The target is a protein adenylyltransferase, or possibly one domain of it. Its site combines an acidic loop and neighbouring strand aspartates with a hydrophobic patch and a lysine-bearing loop.

Target sequence: MYVIETLRRHGKEIRERFSVRRMGVFGSYARGDQREGSDVDILVEFDKPTFDNFMDLSIYLKDLLGKEVDLVTPNSLSPYIRPMVEKEVVWCG

Starting antibody Fv: VH: QVQLVQSGAEVKKPGASVKVSCKASGYTLIDARIHWVRQAPGQGLEWMGRINLLLGVTKYAPRLQDRVTMTRDTSTSTVYMELSSLRSEDTAVYYCARRDDKENMYWGQGTTVTVSS VL: DVVMTQSPLSLPVTLGQPASISCKSSQSLLDNDGYTFLNWFQQRPGQSPRRLIYEASKRSSGVPDRFSGSGSGTDFTLKISRVEAEDVGVYYCMQGTQGSWTFGQGTRLEIK

Backbone model:
Amino acid sequence: MYVIETLRRHGKEIRERFSVRRMGVFGSYARGDQREGSDVDILVEFDKPTFDNFMDLSIYLKDLLGKEVDLVTPNSLSPYIRPMVEKEVVWCG
Amino acid sequence: QVQLVQSGAEVKKPGASVKVSCKASGYTLIDARIHWVRQAPGQGLEWMGRINLLLGVTKYAPRLQDRVTMTRDTSTSTVYMELSSLRSEDTAVYYCARRDDKENMYWGQGTTVTVSS
Amino acid sequence: DVVMTQSPLSLPVTLGQPASISCKSSQSLLDNDGYTFLNWFQQRPGQSPRRLIYEASKRSSGVPDRFSGSGSGTDFTLKISRVEAEDVGVYYCMQGTQGSWTFGQGTRLEIK
């Protein structure tokens, strides 16, 4: 699991640089059914949620993983999809 | 099964905008991304961008990012592509497409947009 | 920017004979997970495109076994072992690396 392992290895840096409380993978990469060209779906909770922390983390993750990332926060999830996301998320730290 | 049904043909004047809809049925969470691709008469396929139907996250082709906007309505499982400041070279068939949760990819039937001066 | 180059752009073929289409990318299409993001599409006259091949060599569901894909890295090939009348149309290779799609120019297959 390249994506999950890579995020776990960089967990301390991510938490300290971007004020991340915790971060996890959901969607195809969490289920292990990713296909060719799948983007990585990442759920992030910030200690200090700022526009800069969000945008800088997005750029960092794209460079780190070499893949496109859909980065979302719990508050951006609709009530209809939030339970499904929370049920399948694999926390990386 | 995923099916993609697009809105009907449009005739527009230069400088106007067009908004094409694409309704997805049989949706799953495996891949919520819907792509837009256009094809000018006698020409090849051009990727315009994509939108995540569930999350609303978009990505646009750099050539079009100043003129294209994609939105969605989760309650109707519909995505929209709006192209503004139309030119004659925007005359094309506009397709929406997504991956099936199996090995296949579904394409909409296409929407012809004609921009005539 | 990944550039996809197809050859030939026009391919007249005798019915029942093999056909071969080349696609070259400006960058390797192998990702960090070992997947190759190369697709082949068929567009019959007046129809929407249809995916034939994904991951360079895997046939999509319902695609006849006379279609095969091969190649790796930057050089890819679509082959039709025996061309049938229904195969007339335009064939496109496509890369999906990092969520953006890039198509080749298309190869128009015609029956002589």
């Amino acid at each position: 699991m390249y994506v999950i392992e890579t995020l776990r290895r960089h967990g301390k840096e991510i938490r300290e640089r971007f004020s991340v409380r915790r971060m996890g993978v959901f969607g195809s990469y969490a289920r292990g059914d990713q296909r060719e060209g799948s983007d990585v779906d990442i759920l992030v909770e910030f200690d200090k949620p700022t526009f800069d922390n969000f945008m800088d983390l997005s750029i960092y993750l794209k460079d780190l993983l070499g893949k496109e990332v859909d980065l979302v926060t719990p508050n951006s999830l609709s009530p209809y999809i939030r339970p499904m996301v929370e049920k399948e998320v694999v926390w990386c730290g | 099964q995923v099916q993609l049904v697009q809105s009907g043909a449009e005739v527009k004047k230069p400088g106007a905008s067009v908004k094409v809809s694409c309704k997805a049925s049989g949706y799953t969470l495996i891949d919520a991304r819907i792509h837009w691709v256009r094809q000018a008469p006698g020409q090849g396929l051009e990727w315009m961008g994509r939108i995540n139907l569930l999350l609303g996250v978009t990505k646009y082709a750099p050539r079009l990012q100043d003129r294209v906007t994609m939105t969605r309505d989760t309650s109707t499982s519909t995505v929209y592509m709006e192209l503004s400041s139309l030119r004659s070279e925007d005359t094309a068939v506009y397709y929406c497409a997504r991956r099936d949760d199996k090995e296949n990819m579904y394409w909409g039937q296409g929407t012809t947009v004609t921009v005539s001066s | 920017d990944v550039v996809m180059t197809q050859s030939p752009l026009s391919l007249p073929v005798t019915l029942g004979q093999p056909a071969s289409i080349s696609c070259k990318s400006s960058q390797s299409l192998l990702d960090n997970d070992g997947y190759t993001f190369l697709n082949w599409f068929q567009q019959r006259p007046g129809q929407s495109p249809r995916r034939l091949i994904y991951e360079a060599s895997k046939r999509s569901s319902g695609v006849p076994d006379r279609f095969s894909g091969s190649g790796s890295g930057t050089d890819f090939t679509l082959k039709i072992s025996r061309v049938e009348a229904e195969d007339v149309g335009v064939y496109y290779c496509m890369q999906g690396t990092q969520g953006s799609w890039t198509f080749g120019q298309g190869t128009r297959l015609e029956i002589k």

All structures and binding outcomes here come from computed models of the complex, not from measurement. Numbering is sequential along each chain. Binder residues are marked heavy-chain or light-chain, and unmarked residues belong to the target. Each candidate is built on, and compared with, the best design so far, called the parent sequence.

## Candidate 1

For heavy-chain I30V, the model expects binding to hold. This CDR-H1 isoleucine only grazes target R31, whereas the shorter valine rests against it without evident benefit. The mutation is not kept.

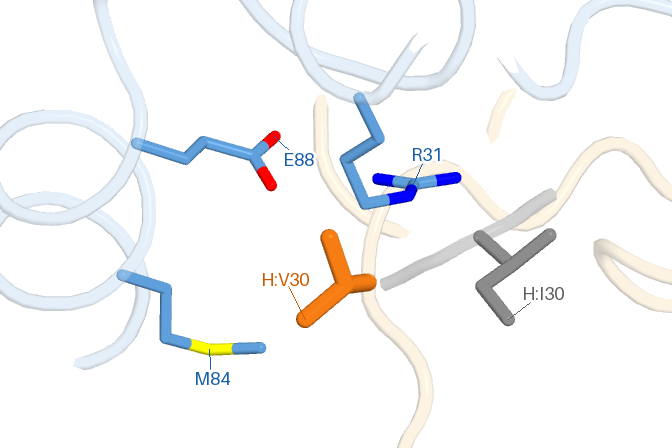
Heavy-chain I30V near target R31, M84 and E88, with the old binder laid onto the new pose (old side chain gray, new orange, target residues blue). In every panel, a dashed line is a polar contact in that particular model; the text follows the consensus of the predictions, so the two can differ.

## Candidate 2

Checked in silico, heavy-chain R50E looks like a large downgrade. The CDR-H2 arginine forms salt bridges with target D39 and D70, and with glutamate no reliable pose emerges. A carboxylate facing two aspartates probably turns attraction into repulsion. Arginine stays.

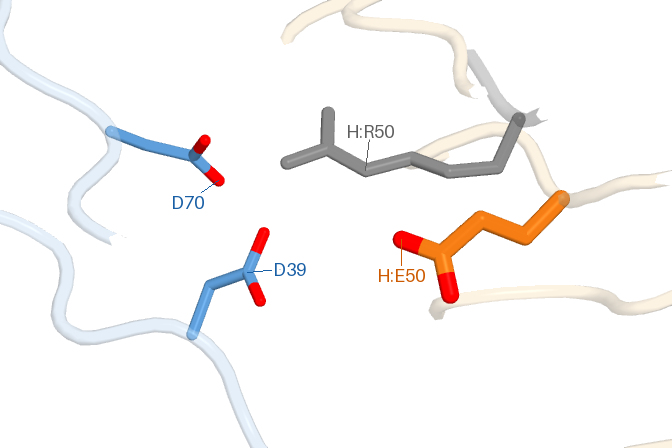
Heavy-chain R50E beside target D39 and D70.

## Candidate 3

With heavy-chain K59Q, predicted binding weakens. The CDR-H2 lysine pairs with target E68, despite lying near the like-charged K62. The variant cannot be placed confidently, but losing the salt bridge plausibly outweighs any relief from repulsion. Lysine is retained.

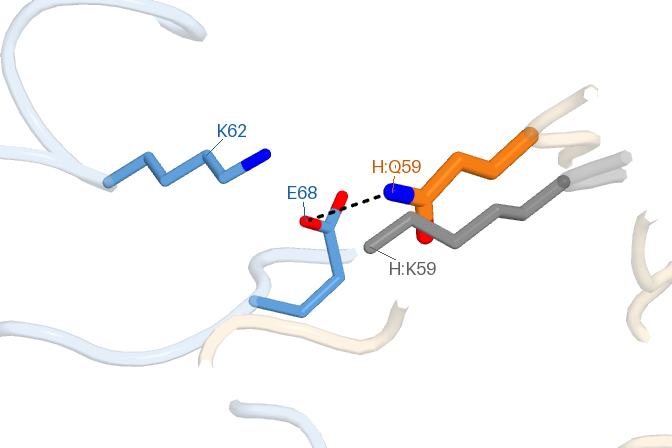
Heavy-chain K59Q with target K62 and E68.

## Candidate 4

The variant combining heavy-chain R99Q and light-chain G96Y performs on par with the parent sequence in the model. In CDR-H3, glutamine preserves arginine's hydrogen bond to the target E36 backbone and adds packing there. In CDR-L3, where glycine skims G37, tyrosine lies against E36 and G37 and makes a backbone hydrogen bond to S38. These extra contacts bring no net gain, and neither mutation is kept.

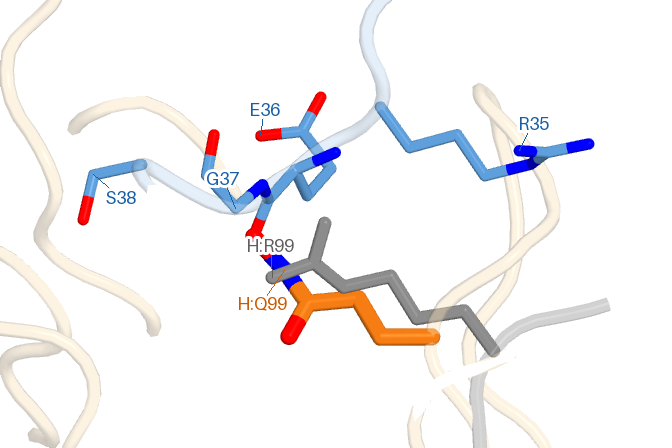
Heavy-chain R99Q along target R35, E36, G37 and S38.

## Candidate 5

The light-chain D33L variant is predicted to bind less avidly than the parent sequence. The CDR-L1 aspartate forms a salt bridge with target K67. Leucine cannot, which may explain the decline, although its pose is uncertain. Aspartate remains.

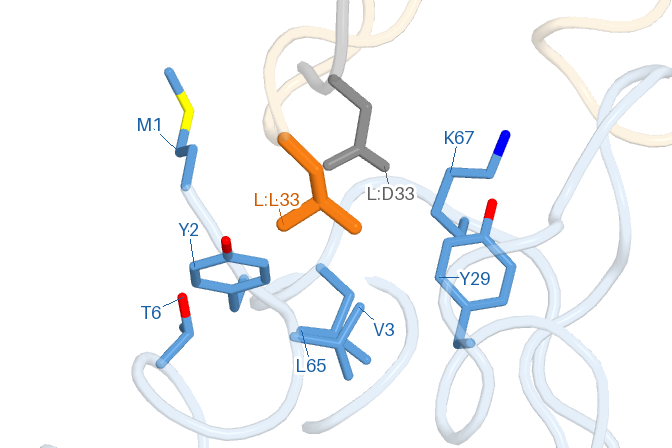
Light-chain D33L near target Y2, L65 and K67.

## Candidate 6

Computed binding strength for heavy-chain K59H seems level with the parent sequence. Histidine trades the E68 salt bridge for packing against E68 and hydrogen bonds to E68 and D70, while light-chain G96 gains a backbone hydrogen bond with G37. Histidine apparently compensates where glutamine does not, but is not adopted.

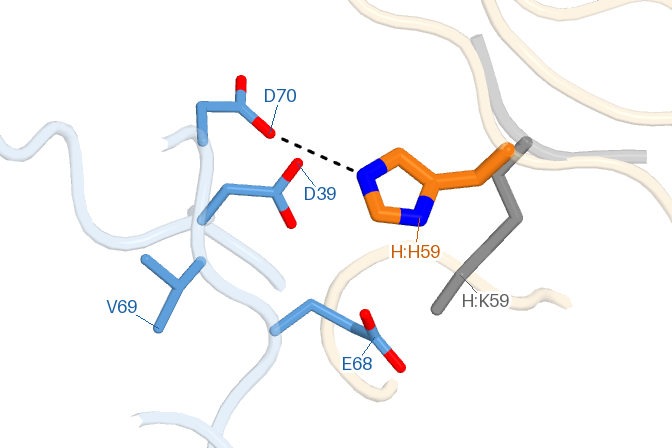
Heavy-chain K59H near target D39, E68 and D70.

## Candidate 7

For heavy-chain N52D with light-chain L38N, the model expects binding to fall. The CDR-H2 asparagine hydrogen-bonds to target D70, whereas the CDR-L1 leucine has no stable target contact. The variant's pose is unresolved. Repulsion from D70 or disturbed CDR-L1 packing could be responsible, and both mutations are dropped.

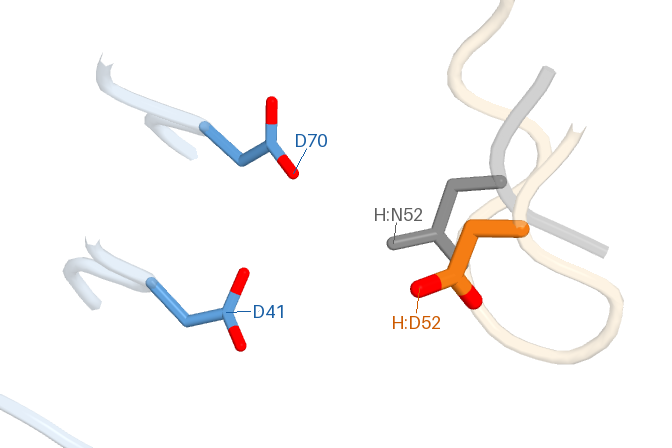
Heavy-chain N52D beside target D41 and D70.

## Candidate 8

In silico, light-chain Q98M looks like an upgrade. The CDR-L3 glutamine only brushes target D39, G66 and E68, whereas methionine packs against G66 and K67. Its flexible, nonpolar side chain probably suits the exposed glycine and the lysine's aliphatic stem. Elsewhere, light-chain Y35 meets R35, and light-chain E55 approaches the like-charged E36. This candidate becomes the parent sequence.

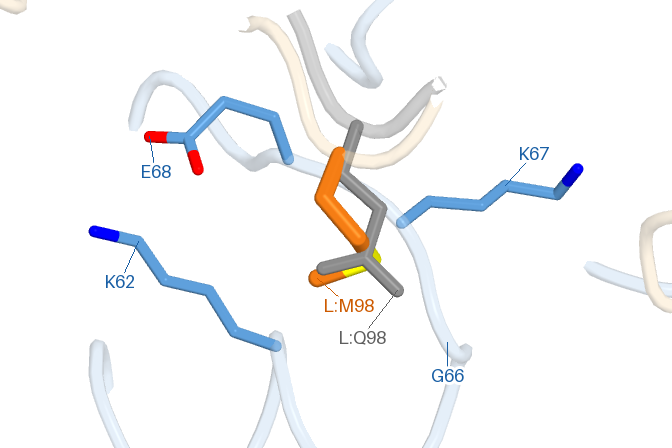
Light-chain Q98M with target G66, K67 and E68.

## Candidate 9

With light-chain E55A, modelled binding holds steady. Alanine removes the CDR-L2 charge beside target E36, but also loses packing and a backbone hydrogen bond there. CDR-H1 gains contacts with G27, S28 and V85, while heavy-chain N52 and heavy-chain R99 lose their hydrogen bonds to the target. The effects appear to cancel, and glutamate stays.

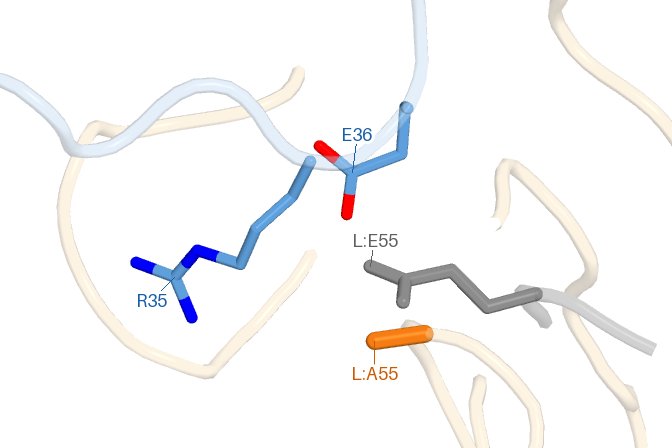
Light-chain E55A near target R35 and E36.

## Candidate 10

The variant carrying heavy-chain I30E and heavy-chain L55R performs far worse than the parent sequence in the model. The isoleucine lightly touches target S28, R31 and D33, and the CDR-H2 leucine sits against F26 and V72. No dependable pose results. Placing charge against that hydrophobic patch is a likely cost, though the two effects cannot be separated. Neither mutation is kept.

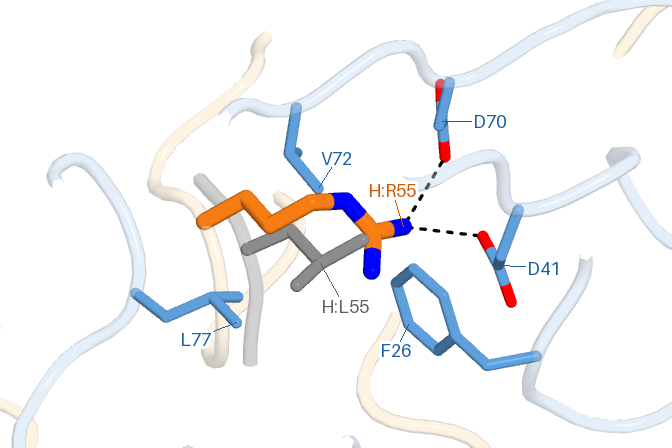
Heavy-chain L55R near target F26, V72 and L77.

## Candidate 11

The variant with light-chain D33V and light-chain F37R is expected to bind far less avidly than the parent sequence. The aspartate pairs with target K67, and the CDR-L1 phenylalanine covers E36 and G37. The new geometry is uncertain, but losing the salt bridge and a nonpolar packing surface together may explain the drop. Both mutations are discarded.

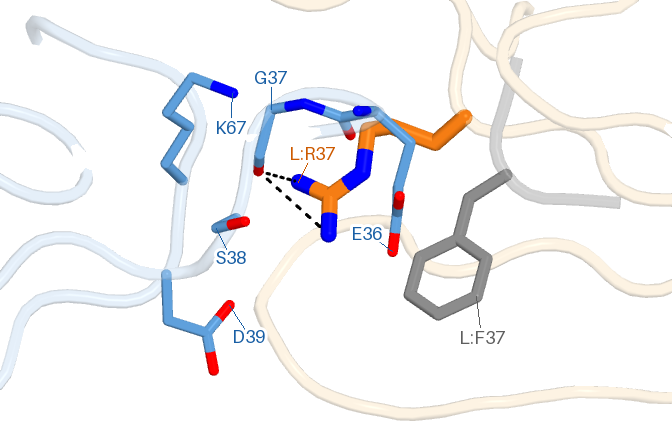
Light-chain F37R near target E36, G37 and K67.

## Candidate 12

Predicted binding strength for heavy-chain T28I seems higher than for the parent sequence. Neither side chain contacts the target consistently, so the effect is presumably indirect, perhaps through the shape of CDR-H1. Heavy-chain I30 now packs against V85, and heavy-chain D31 touches G27 and hydrogen-bonds to the S28 backbone, although heavy-chain N52 loses its bond to D70. The mutation is carried forward.

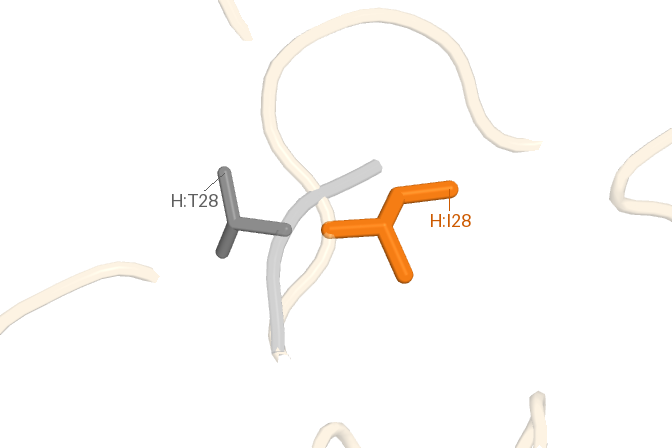
Heavy-chain T28I, with no target residue close enough to draw.

## Candidate 13

For light-chain F37L with light-chain G96N, the model expects binding to rise. Leucine preserves phenylalanine's packing against target E36 and G37. Asparagine grazes both residues, where glycine grazes only G37. These similar contacts do not explain the gain, and neither mutation can be credited alone. Both enter the parent sequence.

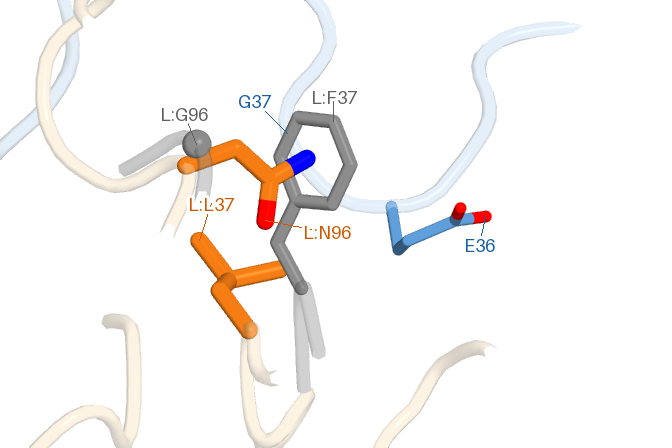
Light-chain F37L and light-chain G96N beside target E36 and G37.

## Candidate 14

Checked in silico, heavy-chain R99I looks like a downgrade. In the parent sequence, arginine lies against target R35 and E36, engaging E36 through both a salt bridge and a hydrogen bond to its backbone. Isoleucine makes no lasting contact, probably because it lacks the reach and polar groups. Arginine is retained.

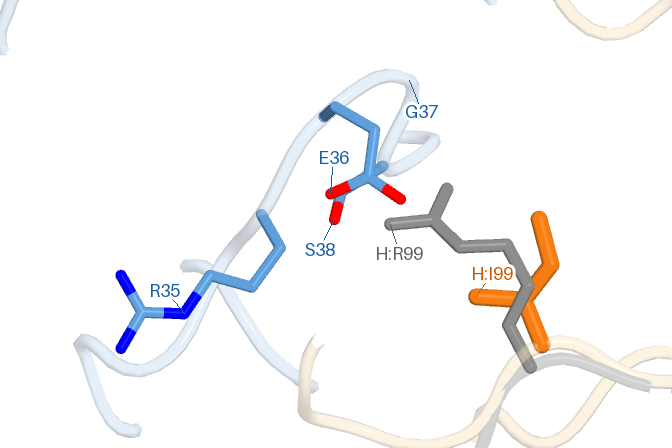
Heavy-chain R99I along target R35, E36, G37 and S38.

## Candidate 15

With light-chain M98Q, predicted binding weakens. The reversion exchanges packing against target G66 and K67 for a glancing contact with E68, supporting the inference that nonpolar packing helps here. Methionine stays.

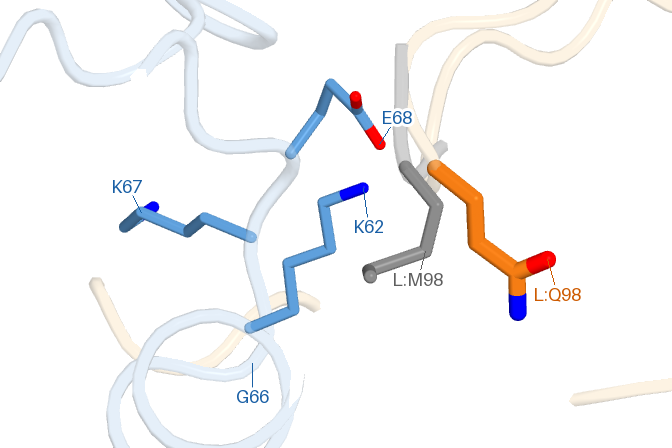
Light-chain M98Q with target G66, K67 and E68.

## Candidate 16

The variant pairing light-chain D33W with light-chain N96Y performs on par with the parent sequence in the model. Tryptophan replaces the K67 salt bridge with packing against target Y2, V3 and K67 and a hydrogen bond to the L65 backbone. Tyrosine turns a marginal E36 contact into packing and a hydrogen bond. However, light-chain N32 loses its bond to L65, and light-chain R51 its salt bridge with E36. The exchange appears even, and neither mutation is adopted.

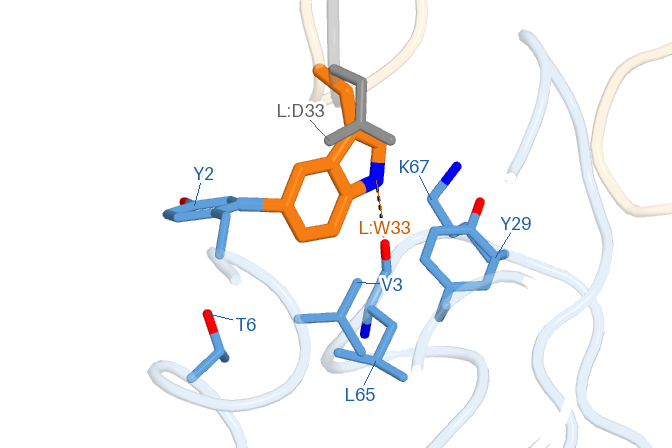
Light-chain D33W near target Y2, V3, L65 and K67.

## Candidate 17

The variant with heavy-chain D31Y and heavy-chain R50V is predicted to bind far less avidly than the parent sequence. Tyrosine keeps the G27 contact, packs against F26 and E88 and hydrogen-bonds to E88. It removes a like charge near D41, but forfeits aspartate's bonds to target S28 and R31. Valine loses the D39 and D70 salt bridges. The lost charge pairs probably dominate, and both mutations are rejected.

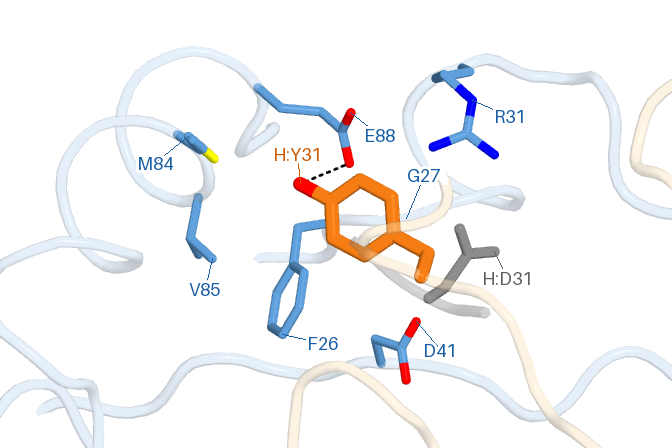
Heavy-chain D31Y near target F26, G27, R31 and E88.

## Candidate 18

Computed binding strength for heavy-chain R50A seems lower than for the parent sequence. Alanine gives up the D39 and D70 salt bridges, and heavy-chain R33 loses its bridge to D41. Light-chain D33 gains a hydrogen bond to Y29 and light-chain Y35 packs against R35, apparently without compensating. The decline suggests that arginine contributes in its own right, beyond avoiding glutamate's likely repulsion, and it is retained.

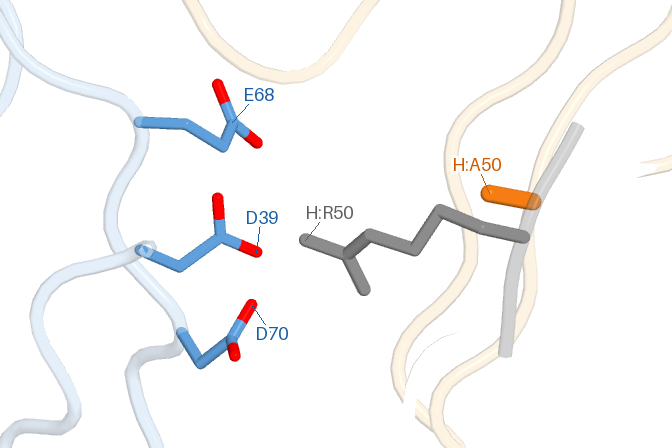
Heavy-chain R50A near target D39, E68 and D70.

## Final design and target preferences

The best design is candidate 13, which carries heavy-chain T28I and light-chain F37L, G96N and Q98M. Its interface is confidently modelled, and its predicted binding is far better than that of the starting Fv.

Final sequence: VH: QVQLVQSGAEVKKPGASVKVSCKASGYILIDARIHWVRQAPGQGLEWMGRINLLLGVTKYAPRLQDRVTMTRDTSTSTVYMELSSLRSEDTAVYYCARRDDKENMYWGQGTTVTVSS VL: DVVMTQSPLSLPVTLGQPASISCKSSQSLLDNDGYTLLNWFQQRPGQSPRRLIYEASKRSSGVPDRFSGSGSGTDFTLKISRVEAEDVGVYYCMQNTMGSWTFGQGTRLEIK

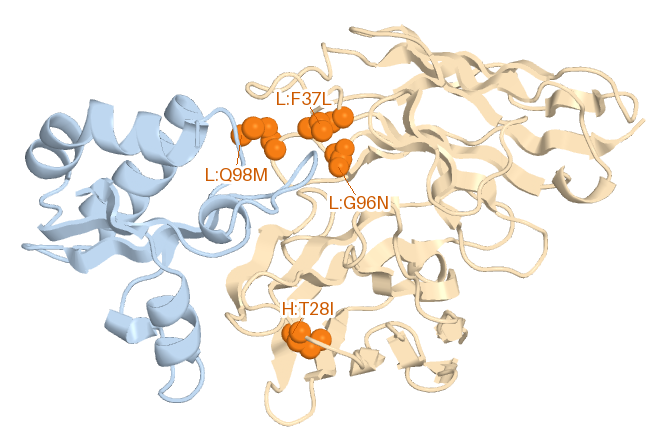
The final complex, with the target pale blue, the binder pale orange and side chains that differ from the start as orange spheres.

The predictions favor positive charge facing the target's acidic residues. Heavy-chain R33 and heavy-chain R50 together engage D39, D41 and D70. Heavy-chain K59 pairs with E68, where histidine also serves but glutamine falls short. Heavy-chain position 99 suits a long hydrogen-bond donor that reaches E36.

Around this charged centre, the models favor nonpolar side chains: heavy-chain I30, L54 and L55 on the target patch of F26, I81, M84 and V85, light-chain L37 over E36 and G37, and light-chain M98 against G66 and K67. Light-chain D31 and light-chain D33 supply negative charge for K67, although tryptophan at the latter position is tolerated alongside light-chain N96Y. Heavy-chain I28 appears to help indirectly.

The predictions disfavor acidic residues facing the aspartate cluster and salt-bridge partners replaced by aliphatic side chains. On the evidence of paired mutations only, they also disfavor charge at the nonpolar packing positions. Additional contacts alone do not reliably improve predicted binding.